# Side-chain recognition between a minibinder and an excinuclease ATPase subunit

The target was the excinuclease ATPase subunit from Campylobacterales, or possibly one domain of it.

Target sequence: MKKLVLAIFIAFGFTNLSAKDKILYLPISDVLNSKEAKEALDPNIKLSFGSGTKANIIAKNLQANKKTNSVNKSDEEACKWVLLSALKTFQDRAVKEGGTKVVNLTGYFKKQPYDSKDKFQCAVGSIMAGVTLRGDIAK

Starting minibinder sequence: SDENEPYFILLISRDGEEARPIPLENVSLDAVRDMIIKAAREFKEILEIPGLSIKQIERLLKQKLDKKFPGRVKEVKVQADDDDEVYYVAIVLN

Co-folded model of the target and the binder:
Amino acid sequence: MKKLVLAIFIAFGFTNLSAKDKILYLPISDVLNSKEAKEALDPNIKLSFGSGTKANIIAKNLQANKKTNSVNKSDEEACKWVLLSALKTFQDRAVKEGGTKVVNLTGYFKKQPYDSKDKFQCAVGSIMAGVTLRGDIAK
Amino acid sequence: SDENEPYFILLISRDGEEARPIPLENVSLDAVRDMIIKAAREFKEILEIPGLSIKQIERLLKQKLDKKFPGRVKEVKVQADDDDEVYYVAIVLN
């Protein structure tokens, strides 16, 4: 009789999640104060990071999952562009919904909340960098 | 970093059945059309080999491309995205 097929699980329990992306925690203000943000973002739609903003919410639990090419770019440059892309997505949705604000912007990488008023997460792989945000549209 | 470096990126479904380029940088479609087709076909065949690491896949794909397009390929990068269930494949050119 063979023994314990149970042994098989060990070989696969630590397998190949090895291609882990590097997660950076970067200042939101560096992006929002950039020249690129002034040109890309709508100044009429306010953006507020972090949970707990009191506002008249008109659309809830929206998500933007954006990626940008990081080939031949520094990690910080790729992450700036991908955050701007995600924020613009929320602003365009605010306009469509008749809102004036995007509030409660939080990270949501791998379905894990990251609630910060001053930093954002950026996952950097060998080809693509990515930002996942959740947020609400408000008036 | 070389802002003039020519490359393209393929977005490939996890089963390898669908592939499309998502940017072409510093290179025209006409210049790389055959390479795109070859890379997509070879990647699908490579995915059928069980137990390969990402680095092994990069190496095999580069070998296949070097054979058909000698001197043209500088680097092959592969990145898996489990959330979107795709592979990204970057072909960096000389």

All structures and binding outcomes described here were computed, and none was measured by experiment.

## The binder's strands and target I127

The variant combining S1E, D2L, D84E and A90S was predicted to bind far less strongly than the starting design. Originally, binder A90 in strand 4 lay against target I127, and binder loop residue D84 formed a salt bridge with target K67. Binder S1 and D2 only grazed the target near N72. The variant could not be placed reliably, so its contacts were unknown. A hydroxyl beside the hydrophobic I127 may have been costly, but the mutations could not be judged separately.

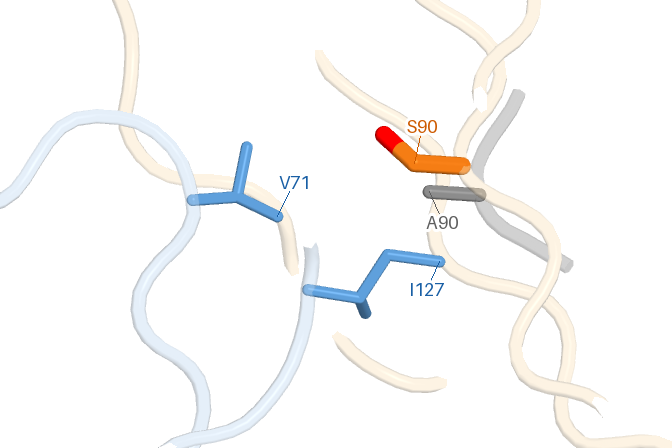
A90S, with the old side chain in gray, the new one in orange, and target V71 and I127 in blue. In every panel, a dashed line is a polar contact in that particular model; the description keeps to bonds found in a majority of the models.

In the starting design, K77R, D84E, Y88L and A90V together seemed highly unfavorable to predicted binding. Binder K77 in strand 3 had joined Y88 and A90 in strand 4 around target I127, with Y88 also covering target M128. No dependable model of the new complex emerged. Leucine may have been a poor substitute for the broad tyrosine ring, although the binder's salt-bridge partner for target K67 had also been lengthened.

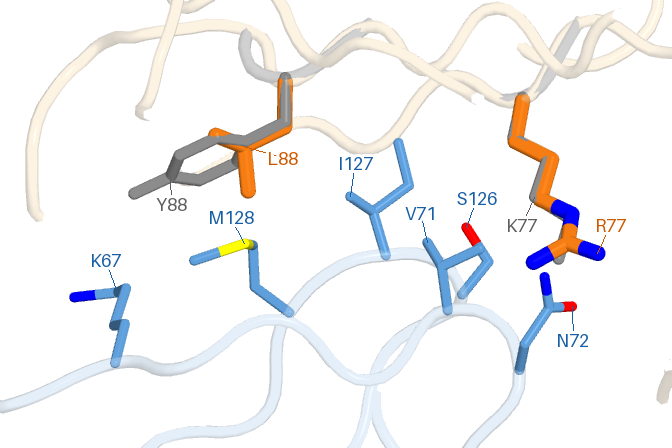
Y88L and K77R near target K67, V71, I127 and M128.

D2S, D81Y and Y88M lowered the computed affinity relative to the starting design. D81Y removed a strand 3 carboxylate that had paired with target K67, while Y88M put a flexible chain in place of the ring against target I127 and M128. Either loss plausibly mattered more than the change at the lightly engaged binder D2, but the variant's position on the target was too uncertain to tell.

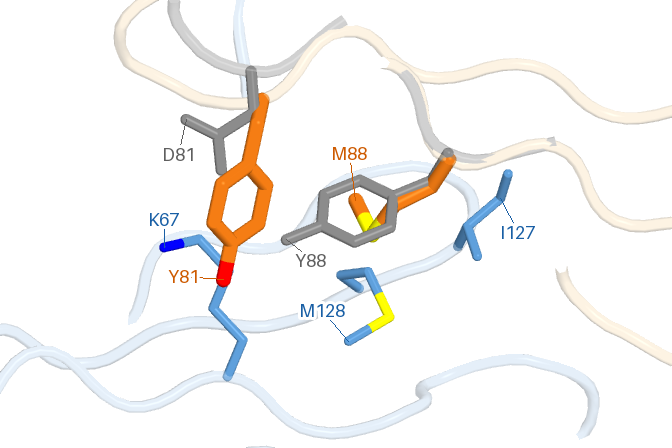
Y88M and D81Y beside target K67, I127 and M128.

With P23Y, I57Q and A90L, the binder ranked above the starting design in predicted binding. Where binder A90 had touched only target I127, leucine also reached target V71, suggesting better coverage of this hydrophobic patch. In strand 2, binder Y23 rested against target N69, whereas the proline had made no lasting contact. Position 57 in helix 2 had no steady partner before or after. The binder shifted, and its D84 gained a hydrogen bond to target N65. All three mutations were carried forward as the current lead.

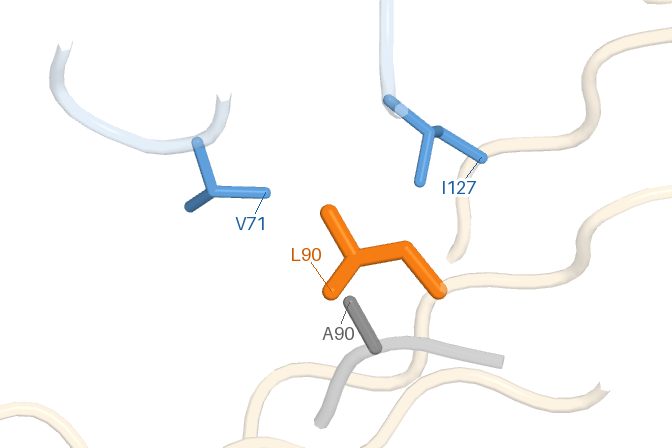
A90L with target V71 and I127.

Against the target, I22L, D81E and Y88Q made for a much worse predicted binder than the current lead. Binder I22 in strand 2 had only brushed target M128, and D81E retained the charge that had paired with target K67. The sharpest chemical change was Y88Q, which offered a polar amide to target I127 and M128. That made it a reasonable suspect, though there was no trustworthy bound structure to check.

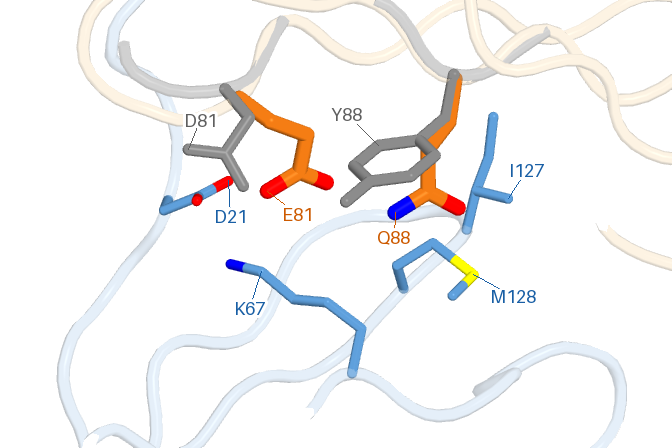
Y88Q and D81E near target K67, I127 and M128.

Given Y23L, I54A and Q79F, modelled binding dropped steeply from that of the current lead, and the binder found no well-defined placement. Binder Q79 in strand 3 had nestled into a target loop, hydrogen bonding to the backbone of S126, I127 and M128. A phenyl ring cannot make such bonds, which offered a likely explanation. The variant also altered binder Y23, which had lain against target N69, and I54 in helix 2, which had skimmed target S18.

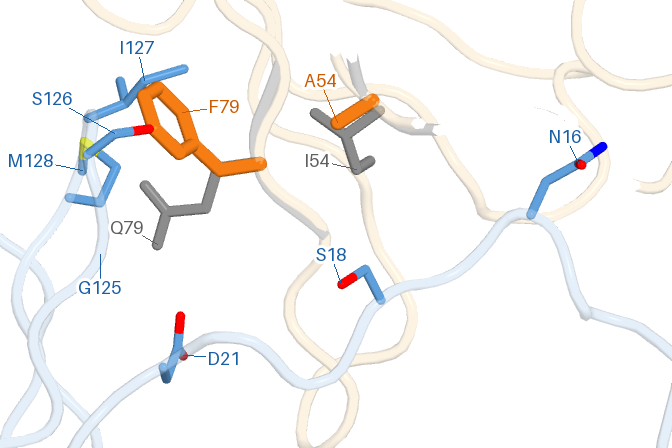
Q79F and I54A with target S18, D21 and the G125–M128 loop.

The variant carrying Y7W, I9L, I22V and D84K was expected to bind far less strongly than the current lead. In strand 1, binder Y7 had hydrogen bonded to target N69 and touched V71, while binder I9 had met target I127. Binder I22 had been marginal. Reshaping strand 1 may have spoiled its fit, and D84K replaced a partner of target N65 with a positive charge. The new contacts could not be established, leaving the cause open.

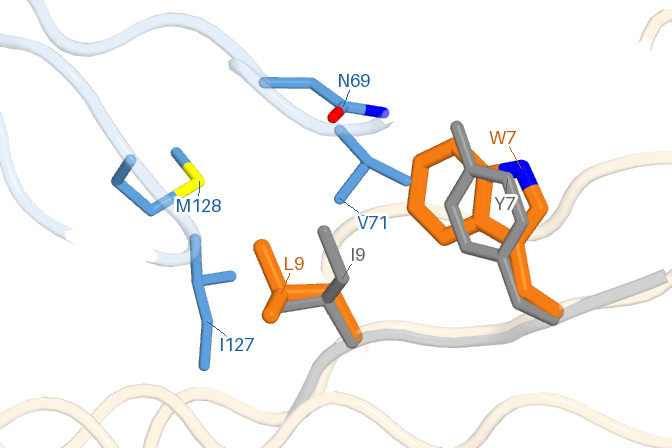
Y7W and I9L near target N69, V71, I127 and M128.

## The target's G125–M128 loop

Placed in the current lead, Y7F, Y23A, Q79E and D83E appeared favorable to computed binding. Binder E79 kept the glutamine's packing and its hydrogen bonds to the backbone of target S126, I127 and M128. A carboxylate is a strong acceptor for backbone NH groups, which may have outweighed its proximity to the negative target D21.

Binder F7 stayed against target V71 but lost the hydrogen bond to N69, and binder A23 scarcely reached that asparagine. In the binder's loop, E83 only grazed target F109 and K110, whereas D83 had rested against K110. As the binder shifted, its E5 gained a hydrogen bond to target N72 and its I9 met target N69. No single mutation could be credited, and all four passed into the current lead.

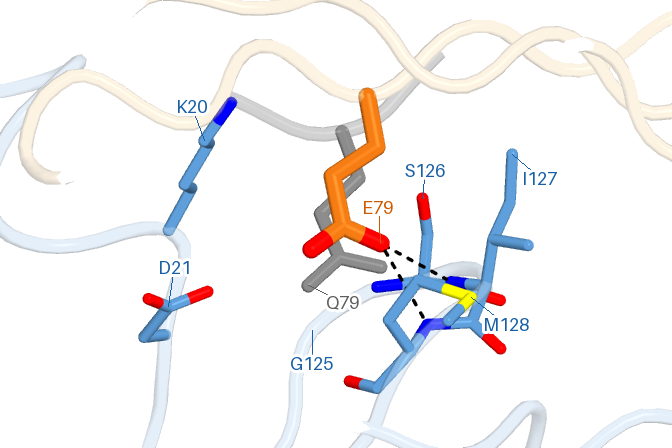
Q79E beside target K20, D21 and the G125–M128 loop.

E79S alone sharply lowered the predicted affinity of the current lead. Serine still touched target I127, but it lost the glutamate's contacts with target G125 and M128 and its hydrogen bonds to the loop backbone. Polarity was apparently not enough: the side chain probably also had to span the distance from strand 3 to the loop.

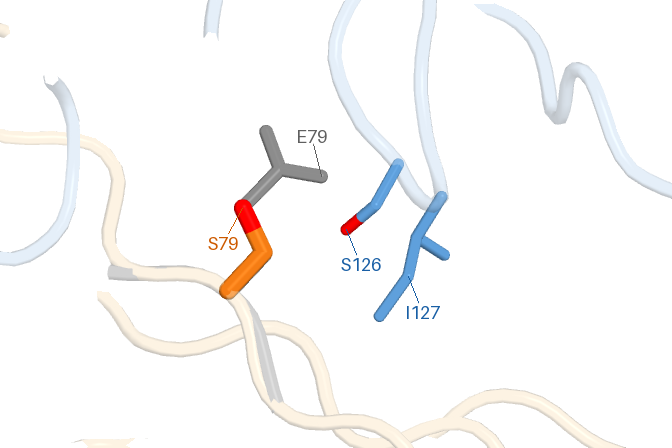
E79S with target S126 and I127.

With I9V, I22V, E83S and Y88G, the binder was predicted to rank far below the current lead. Every mutation shortened a side chain. Binder I22 and E83 had made only glancing contacts, but I9 had lain against target N69 and I127, and Y88 against target I127 and M128. No reliable complex was obtained. Lost hydrophobic cover was a plausible cause, and glycine may also have loosened strand 4.

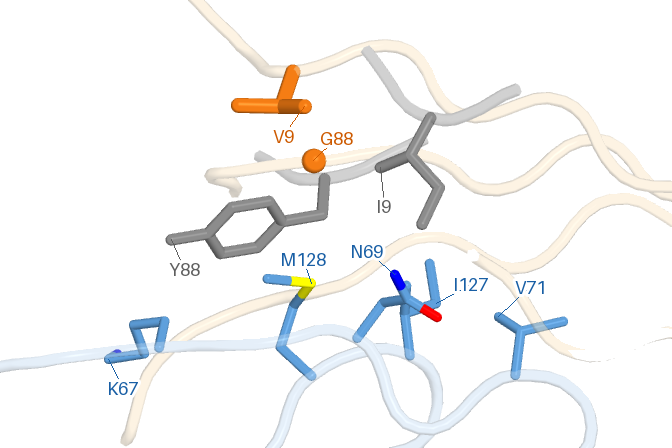
I9V and Y88G near target N69, V71, I127 and M128.

E79T made for a much poorer binder than the current lead in the predictions. Threonine generally suits a β-strand, but like serine it kept only the contact with target I127 and gave up the hydrogen bonds to the target backbone. Its extra methyl group carried the hydroxyl no farther out, supporting the inference that reach mattered here.

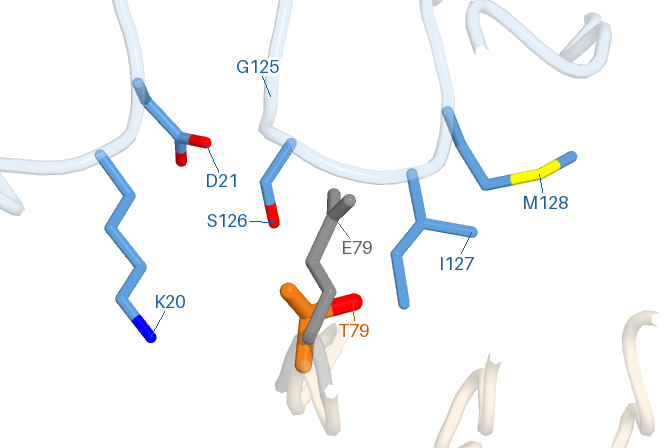
E79T beside target K20, D21 and the G125–M128 loop.

## The binder's acidic loop and target N65, K67 and K110

Computed binding of the current lead fell steeply with D84K. Binder D84 had formed a hydrogen bond to target N65 and a salt bridge with K67. Lysine made neither, and the binder adopted a different placement in which K84 only brushed target T15 and N16. The charge reversal probably turned attraction to target K67 into repulsion.

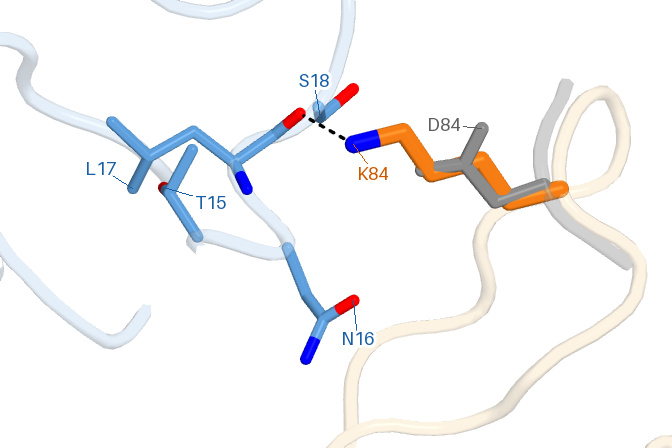
D84K with target T15, N16, L17 and S18.

The E83Q variant was predicted to bind more strongly than the current lead. Binder E83 had hardly engaged target F109 and K110. Glutamine settled against both and formed hydrogen bonds to target N65, T132 and the backbone of K110. Although similar in size to a carboxylate, an amide can donate as well as accept hydrogen bonds and is less costly to bury, which probably suited this site. E83Q was retained in the current lead.

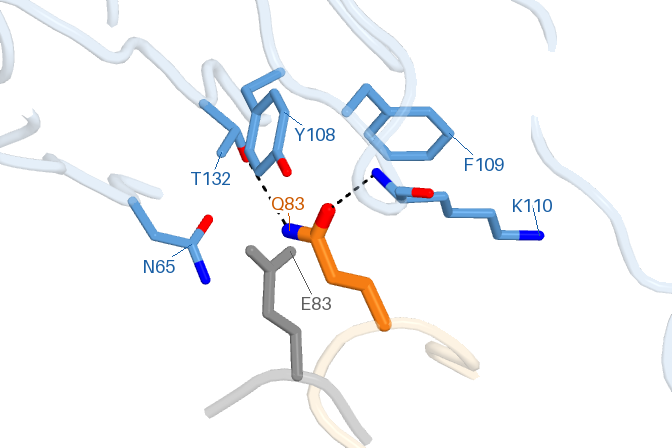
E83Q among target N65, Y108, F109, K110 and T132.

Introduced into the current lead, D2S, Q83Y and Y88L seemed very unfavorable to modelled binding, and the bound arrangement was left uncertain. Tyrosine was unlikely to reproduce the bonds from binder Q83 to target N65, T132 and K110, while Y88L again removed the ring against target I127 and M128. Binder D2 had been linked to target N72 by a backbone hydrogen bond, whose fate was unknown.

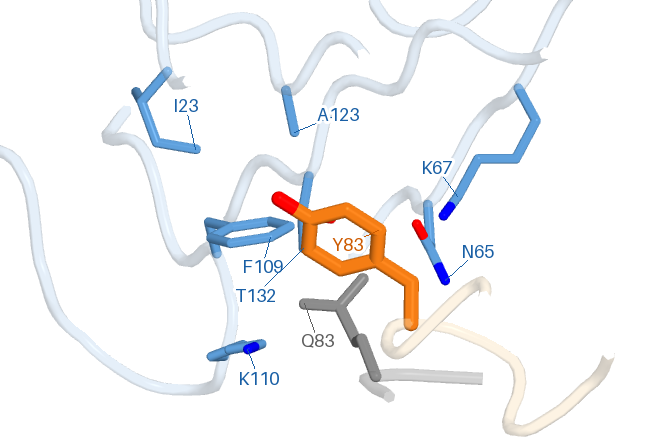
Q83Y near target N65, K67, F109, K110 and T132.

D2E, A23E, D82Y and L90Y greatly reduced the expected affinity of the current lead. Binder E23 gained a hydrogen bond to target N69, and Y90 met target V71 and I127 as leucine had. However, binder E2 lost the link to target N72, and D82Y exchanged a salt bridge with target K110 for contact with N16. Neighboring binder Q83 also lost its hydrogen bond to target N65 and its packing against K110. Disruption of this binder loop may have outweighed the gain on strand 2.

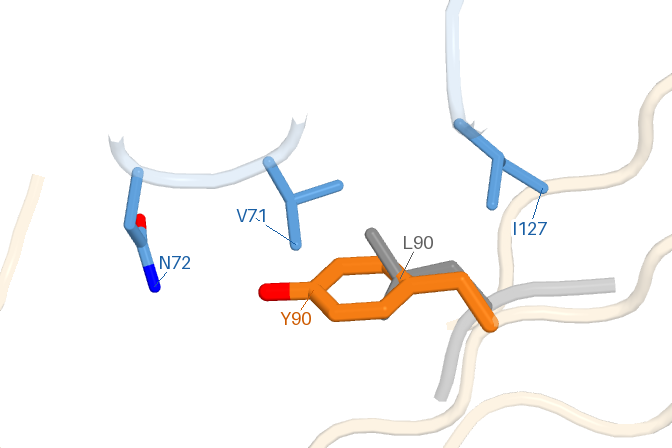
L90Y with target V71, N72 and I127.

With Q83N, the binder ranked far below the current lead in predicted binding. Asparagine kept the amide but was shorter by one methylene group. The binder shifted, and N83 held no stable contact where glutamine had engaged target N65, F109, K110 and T132. The amide apparently needed the longer side chain to reach its partners.

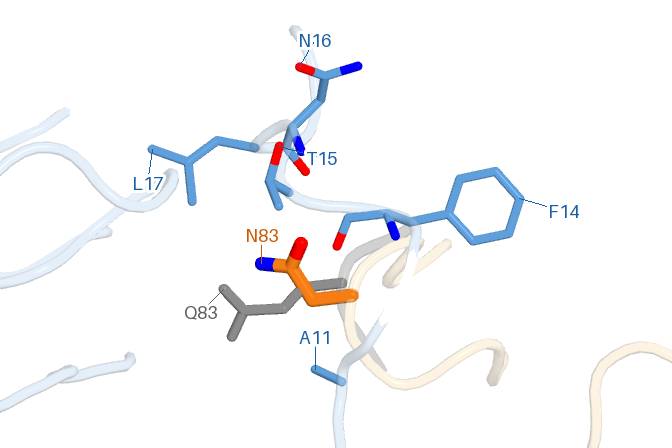
Q83N with target A11, F14, T15, N16 and L17.

## Binder position 79 and the target backbone

Against this target, E79L made for a far weaker predicted binder than the current lead. Leucine offered hydrophobic bulk for target I127 and M128, but its side chain could not replace the glutamate's hydrogen bonds to the loop backbone. No convincing placement emerged. Together with the serine and threonine variants, this suggested that the site depended on a well-positioned polar group.

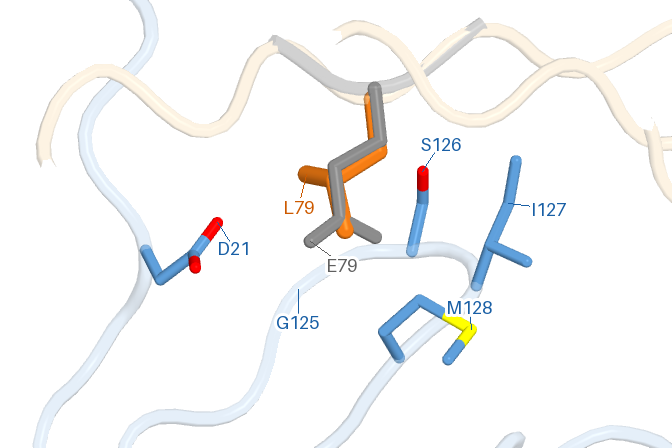
E79L near target D21 and the G125–M128 loop.

Given D2L, F7M and E79D, computed binding dropped far below that of the current lead. Binder D79 kept hydrogen bonds to the backbone of target S126 and I127 but lost both bonding and packing with M128. Binder M7 touched target V71 as phenylalanine had, while D2L traded the backbone bond with target N72 for contact with V71. Binder I9 also parted from target N69. The shorter acid fitted the argument about reach, although its effect was not isolated.

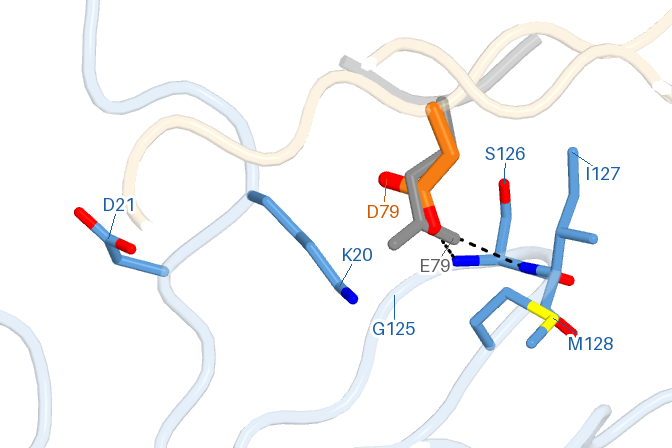
E79D beside target K20, D21 and the G125–M128 loop.

## The interface as a whole

The best design overall was the E83Q variant, which differed from the start by Y7F, P23A, I57Q, Q79E, D83Q and A90L. Its interface was modelled with confidence, and its predicted binding was far better than that of the starting design.

Final sequence: SDENEPFFILLISRDGEEARPIALENVSLDAVRDMIIKAAREFKEILEIPGLSIKQQERLLKQKLDKKFPGRVKEVKVEADDQDEVYYVLIVLN

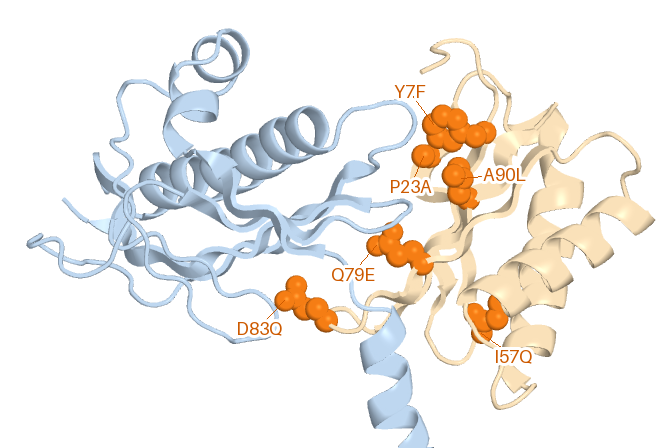
The final complex, with the target in pale blue, the binder in pale orange, and side chains that differ from the start as orange spheres.

The predictions favored long polar side chains at two binder positions. At 79, glutamate or glutamine reached the backbone of target S126, I127 and M128, whereas serine, threonine and leucine each fared badly. At 83, glutamine engaged target N65, F109, K110 and T132, outperforming both the charged glutamate and the shorter asparagine. Around it, the best design kept aspartates at 81 and 84 for target K67, and at 82 for target K110.

The predictions also favored hydrophobic cover for target V71, I127 and M128, supplied mainly by binder F7, I9, I22, Y88 and L90. Every variant lacking Y88 ranked lower, although these positions were only ever changed alongside others. The clearest changes to avoid were shortening the side chain at 79 or 83, removing the polar group at 79, and placing a positive charge at 84.